# Tuning an antibody against a PqqD family protein

The target is a PqqD family protein from Bacilli, possibly a single domain of it.

Target sequence: MVRKVKRELKIINQDDGAMVLDKSRGIYFQVNAAGVIMLEGLSRGMTMDELVKKLENTFSIDYAQAKTDVNEFIDLLKEMELA

Starting antibody Fv, numbered sequentially along each chain: VH: EVQLVESGGGLVQPGGSLRLSCAASGFSFRYSITHWVRQAPGKGLEWVASIEVYRGPTYYADSVKGRFTISADTSKNTAYLQMNSLRAEDTAVYYCARIPATGNMYFFLVQYWGQGTLVTVSS VL: DIQMTQSPSSLSASVGDRVTITCRASQSIDIFLAWYQQKPGKAPKLLIYSPEPPNSGVPSRFSGSRSGTDFTLTISSLQPEDFATYYCQQFDDGPLTFGQGTKVEIK

All structures and binding effects described here are computed, not measured.

## 1. Heavy F27V and G103S, light F32R and P54L

Heavy Phe27 and Gly103 graze target Glu79 and Asn32, respectively. Light Phe32 packs against target Met19 and Tyr28, while light Pro54 has no steady contact.

Predicted binding is essentially unchanged, so the starting design remains the baseline. Heavy Ser103 makes a backbone hydrogen bond to target Asn32, but light Arg32 loses the aromatic packing. Gain and loss may cancel.

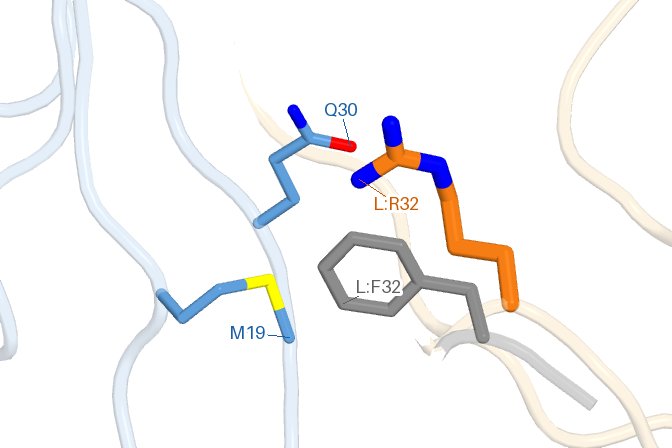
Light F32R near target Met19 and Gln30, with the old binder overlaid on the new pose (old side chain gray, new orange, target blue). Throughout, dashed lines are the polar contacts of just the one model drawn; the description keeps to bonds found in a majority of the models.

## 2. Light F91D

Light Phe91 packs against Tyr28, on a target strand.

The modelled interface improves, and this candidate becomes the baseline. Light Asp91 has no steady target contact. Nearby, light Phe32 gains packing on target Gln30, and light Tyr49 loses its packing on target Tyr28. Removing a bulky ring may let neighbours settle differently, but the contacts do not clearly explain the gain.

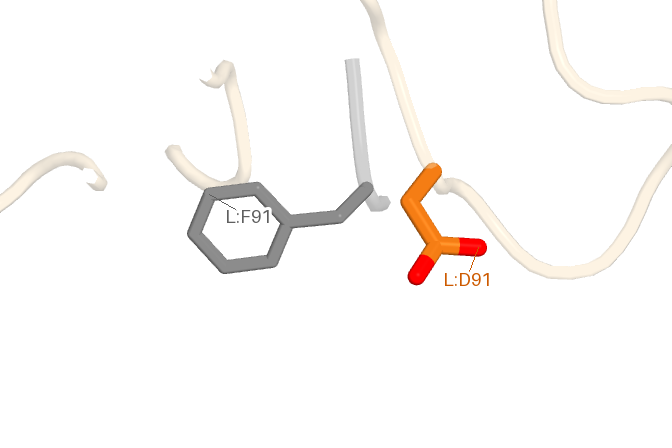
Light F91D, with the old binder overlaid on the new pose and no target residue close enough to draw.

## 3. Heavy P100Y and N104D, light Y49I and N55L

In CDR-H3, heavy Pro100 packs on target Met80, while heavy Asn104 hydrogen-bonds to target Asn32 and packs on Met38 and Phe73. Light Tyr49 and Asn55 brush target Gln30 and Gly26, respectively.

The combination is expected to reduce affinity sharply and is dropped. The pose shifts, and although the other new side chains find packing, heavy Asp104 loses target Phe73 and sits near the negative Asp69. Repulsion plausibly contributes, though no mutation is isolated.

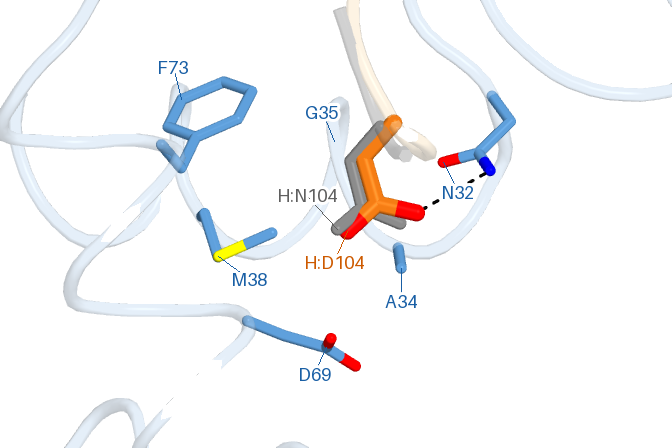
Heavy N104D among target Asn32, Met38, Asp69 and Phe73.

## 4. Heavy Y31N, G103K, F108L and L109N

Heavy Tyr31 packs on target Glu72 and Asp75, hydrogen-bonding to the latter. Heavy Gly103 makes a backbone hydrogen bond to target Asn32, heavy Phe108 has no steady contact, and heavy Leu109 packs on target Tyr28.

This set is predicted to improve binding and becomes the baseline. Heavy Asn31 barely reaches the target, but heavy Lys103 adds a salt bridge to target Asp69, and heavy Arg30 gains one to Glu72. Heavy Leu108 packs on target Met19 and Tyr28 and pairs with Tyr28 backbone to backbone. Heavy Asn109 hydrogen-bonds to the backbone of target Gly26 and Tyr28. Complementary charge and fuller strand pairing probably help, though the credit cannot be divided.

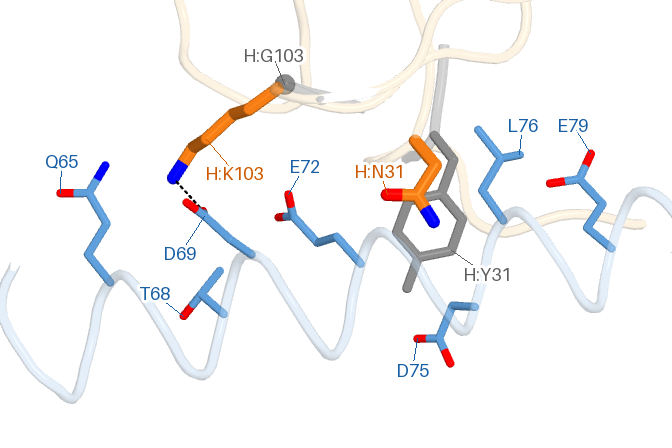
Heavy Y31N and G103K beside target Asp69, Glu72 and Asp75.

## 5. Heavy N104L

Heavy Asn104 bonds to target Asn32 through both backbone and side chain, and packs on Met38 and Phe73.

The swap is predicted to be harmless but no better, so the baseline stands. Heavy Leu104 keeps the backbone bond and packs on target Ala34, Gly35, Asp69 and Phe73. This packing may offset the lost side-chain bond.

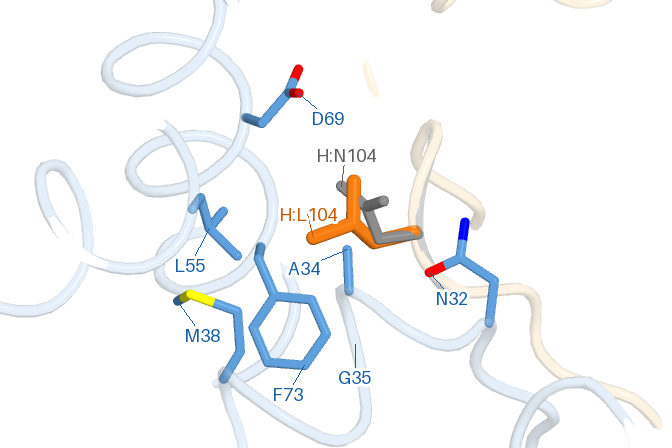
Heavy N104L among target Asn32, Ala34, Gly35, Asp69 and Phe73.

## 6. Heavy F27M, R98N, P100T and T102D

Heavy Phe27 packs on target Glu79, with which heavy Arg98 forms a salt bridge. Heavy Pro100 rests on target Leu76 and Met80, and heavy Thr102 on Glu72 and Leu76.

Predicted binding deteriorates severely, and the candidate is discarded. No reliable pose emerges, so explanations are tentative: heavy Asp102 could repel target Glu72, and losing the proline could loosen CDR-H3.

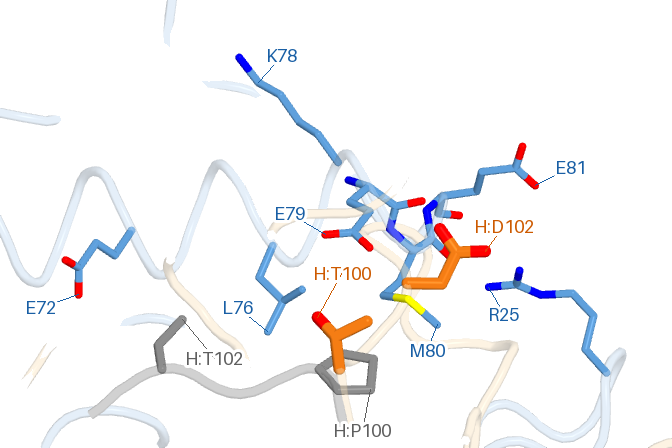
Heavy T102D and P100T, overlaid on the earlier pose, near target Glu72, Leu76 and Met80.

## 7. Heavy F107Y

Heavy Phe107 sits in a hydrophobic patch formed by target Ile27, Phe29, Leu76, Met80 and Leu82.

Expected affinity holds level, and the baseline stays. Heavy Tyr107 retains this packing except on target Leu82, suggesting that the ring does the work and the hydroxyl is merely tolerated.

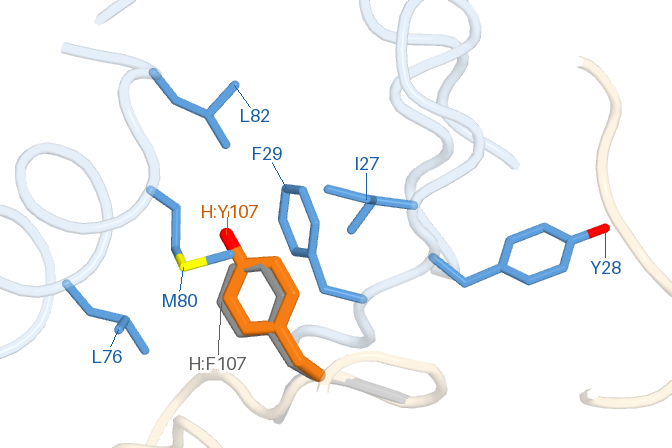
Heavy F107Y among target Ile27, Phe29, Leu76, Met80 and Leu82.

## 8. Heavy Y106K

Heavy Tyr106 forms a backbone-to-backbone hydrogen bond with target Gln30.

The mutation is predicted to be neutral and is not kept. Heavy Lys106 makes the same bond, so the aromatic ring appears dispensable.

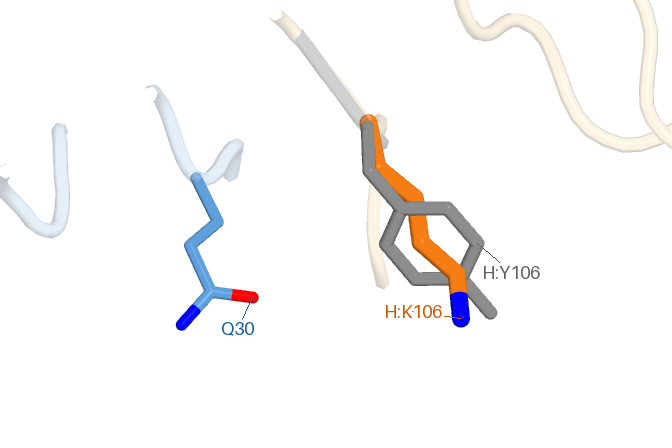
Heavy Y106K beside target Gln30.

## 9. Heavy T102G and F107Y, light Y49N and S56T

Heavy Thr102 packs on target Glu72 and Leu76, and heavy Phe107 occupies the hydrophobic patch. Light Tyr49 packs on target Tyr28, while light Ser56 skims Arg25 and Gly26.

The modelled interface neither improves nor deteriorates, leaving the baseline in place. Heavy Tyr107 hydrogen-bonds to the backbone of target Leu76, light Asn49 makes a backbone hydrogen bond to target Tyr28, and light Thr56 packs on target Gly26 and Tyr28. These gains may be offset by lost packing at heavy positions 100 and 102 and the loss of heavy Arg30's salt bridge.

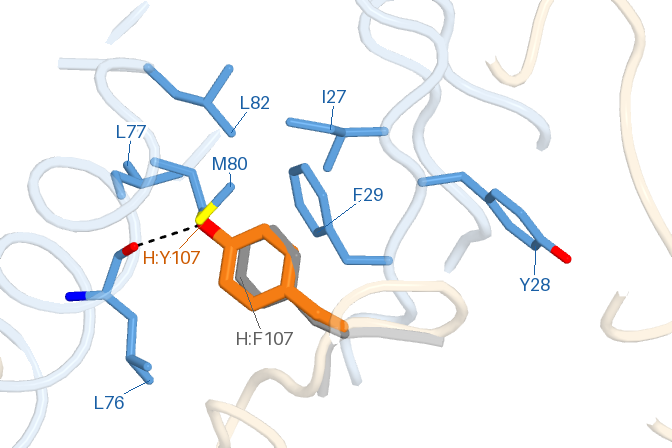
Heavy F107Y with target Ile27, Phe29, Leu76, Met80 and Leu82.

## 10. Heavy R98N

Heavy Arg98 forms a salt bridge with target Glu79.

Removing it is predicted to be harmless, without displacing the baseline. Heavy Asn98 has no steady contact, and heavy Arg30's salt bridge also disappears, while heavy Ser28 gains a backbone hydrogen bond to target Glu79. These bridges seem to contribute little, and R98N alone is unlikely to explain candidate 6.

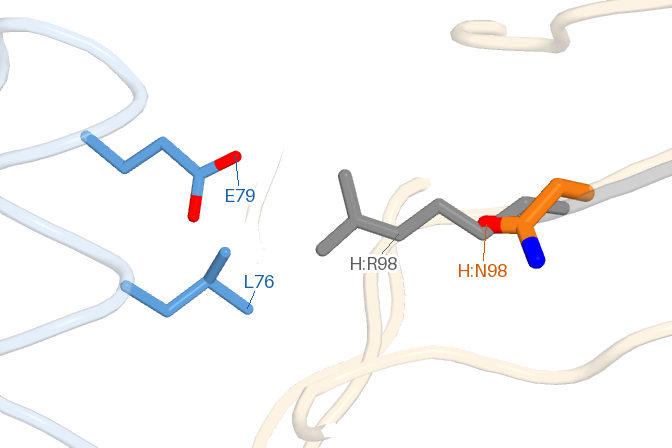
Heavy R98N near target Leu76 and Glu79.

## 11. Heavy N109H

Heavy Asn109 hydrogen-bonds to the backbone of target Gly26 and Tyr28.

Histidine is predicted to impair binding and is rejected. Heavy His109 makes no steady contact, and its neighbours suffer: heavy Leu108 loses its backbone bond to target Tyr28, heavy Phe107 its packing on Leu82, and heavy Val110 its packing on Ile27. The compact amide probably holds this stretch against the target strand in a way the bulkier ring cannot.

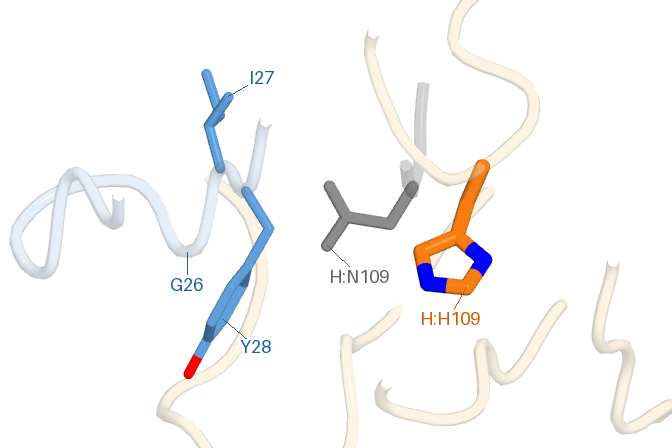
Heavy N109H beside target Gly26, Ile27 and Tyr28.

## 12. Heavy Y106L

Heavy Tyr106 holds target Gln30 through its backbone.

Leucine is predicted to be very harmful, so the baseline is retained. The complex has no dependable pose. Since lysine is tolerated here, the contacts do not explain this result; leucine may alter the loop's preferred shape.

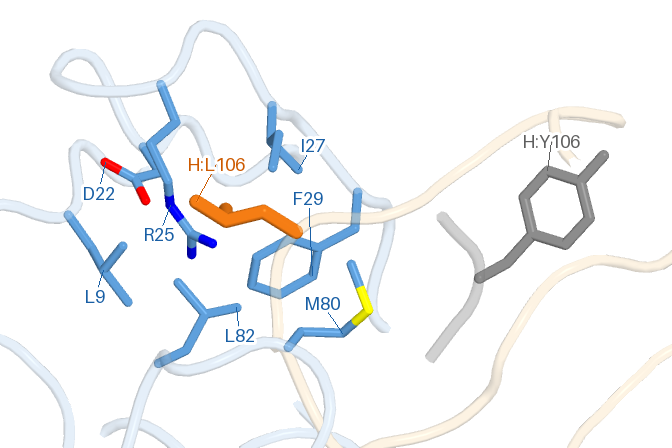
Heavy Y106L, overlaid on the earlier pose, with target Arg25, Ile27, Phe29 and Met80.

## 13. Heavy Y54W, N104Q, Y106W and V110T

Heavy Tyr54, in CDR-H2, has no steady contact. Heavy Asn104 and Tyr106 pair with target Asn32 and Gln30, respectively, and heavy Val110 packs on target Ile27 and Met80.

Expected affinity falls steeply, and the candidate is set aside. No trustworthy pose is found. The strand pairing may be disturbed, or heavy Thr110 may be too polar for its hydrophobic neighbours, but the causes cannot be separated.

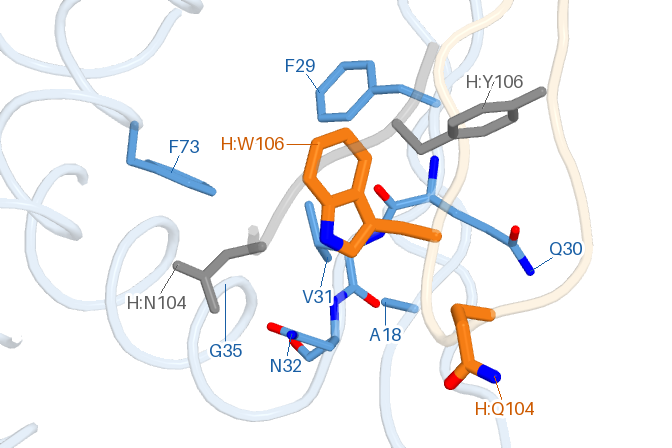
Heavy N104Q and Y106W, overlaid on the earlier pose, near target Gln30, Asn32 and Phe73.

## 14. Heavy F27L, N31R and N109R, light P53D

Heavy Phe27 packs on target Glu79, and heavy Asn31 grazes the same helix. Heavy Asn109 bonds to target Gly26 and Tyr28, against which light Pro53 also packs.

The modelled interface deteriorates greatly, and the baseline remains. Heavy Arg31 forms salt bridges with target Glu72, Asp75 and Glu79, yet heavy Arg109 and light Asp53 both lose steady contact. Consistent with candidate 11, releasing the target strand probably costs more than the new charge pairs repay.

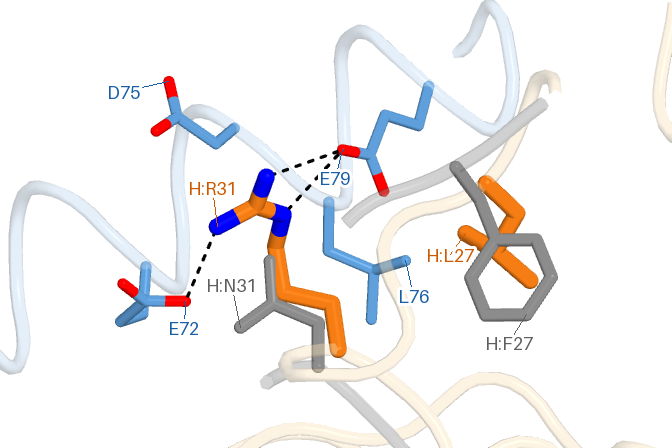
Heavy N31R and F27L facing target Glu72, Asp75, Leu76 and Glu79.

## 15. Heavy N104Y and Y106S, light S50T and S56G

Heavy Asn104 and Tyr106 pair with target Asn32 and Gln30. Light Ser50 has no steady contact, and light Ser56 brushes target Arg25 and Gly26.

Predicted binding is about the same, so nothing is carried forward. Both backbone pairings survive, which may explain the tolerance. Heavy Tyr104 also hydrogen-bonds to target Asp69 and still packs on Met38 and Phe73.

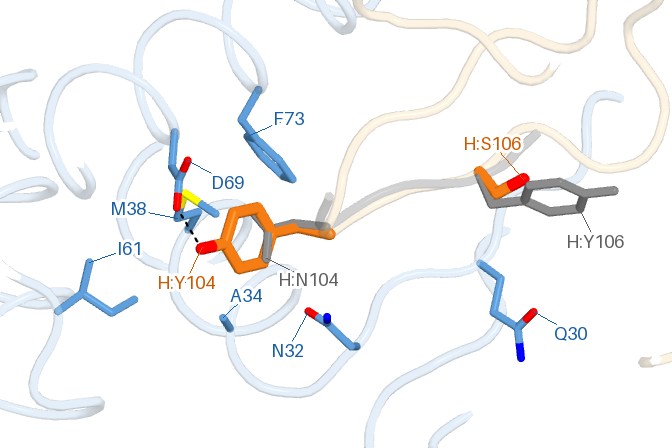
Heavy N104Y and Y106S with target Gln30, Asn32, Met38, Asp69 and Phe73.

## 16. Heavy P100I and N104M, light P51I and P53I

Heavy Pro100 packs on target Leu76 and Met80, and heavy Asn104 on Asn32, Met38 and Phe73. Light Pro51 grazes target Tyr28, while light Pro53 packs on Gly26 and Tyr28.

These mutations are predicted to be strongly harmful and are not adopted. Heavy Met104 packs broadly, but heavy Ile100 loses target Met80, light Ile53 loses target Gly26, and light Ile51 has no steady contact. Replacing the rigid prolines may unsettle both loops.

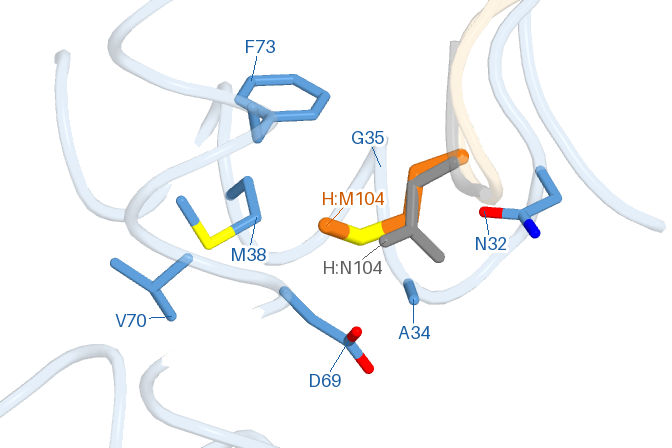
Heavy N104M among target Asn32, Gly35, Met38, Asp69 and Phe73.

## The resulting design

Candidate 4 is the best overall, carrying light F91D and heavy Y31N, G103K, F108L and L109N. Its interface is modelled with confidence, and it is predicted to bind better than the starting design.

Final sequence: VH: EVQLVESGGGLVQPGGSLRLSCAASGFSFRNSITHWVRQAPGKGLEWVASIEVYRGPTYYADSVKGRFTISADTSKNTAYLQMNSLRAEDTAVYYCARIPATKNMYFLNVQYWGQGTLVTVSS VL: DIQMTQSPSSLSASVGDRVTITCRASQSIDIFLAWYQQKPGKAPKLLIYSPEPPNSGVPSRFSGSRSGTDFTLTISSLQPEDFATYYCQQDDDGPLTFGQGTKVEIK

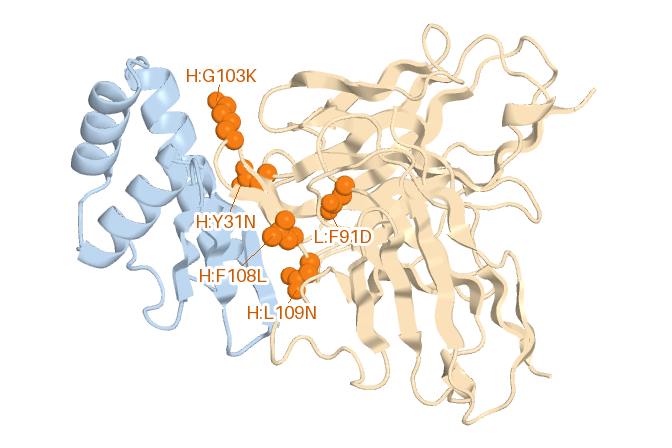
The final complex, with the target pale blue, the binder pale orange and side chains that differ from the start as orange spheres.

## What this target wants

The predictions favor a CDR-H3 that runs along the target strand, with the backbones of heavy positions 104, 106 and 108 pairing with target Asn32, Gln30 and Tyr28. Asparagine suits heavy 109, where its amide can reach the target backbone.

They also favor hydrophobic side chains between the target's strand and helix. Heavy Met105, never varied, packs on target Phe29, Val31, Phe73, Leu76 and Leu77, alongside phenylalanine or tyrosine at heavy 107 and valine at 110. Heavy 104 accepts asparagine, leucine or tyrosine, and heavy 106 accepts tyrosine, lysine or serine. Aspartate is preferred to phenylalanine at light 91, for unclear reasons.

Lysine at heavy 103 complements target Asp69, but extra salt bridges do not guarantee better predicted binding. Avoid leucine at heavy 106 and histidine at 109. On weaker evidence, drawn only from combined mutations, avoid arginine at heavy 109, acidic residues facing target Asp69 or Glu72, and replacing heavy Pro100 or light Pro53.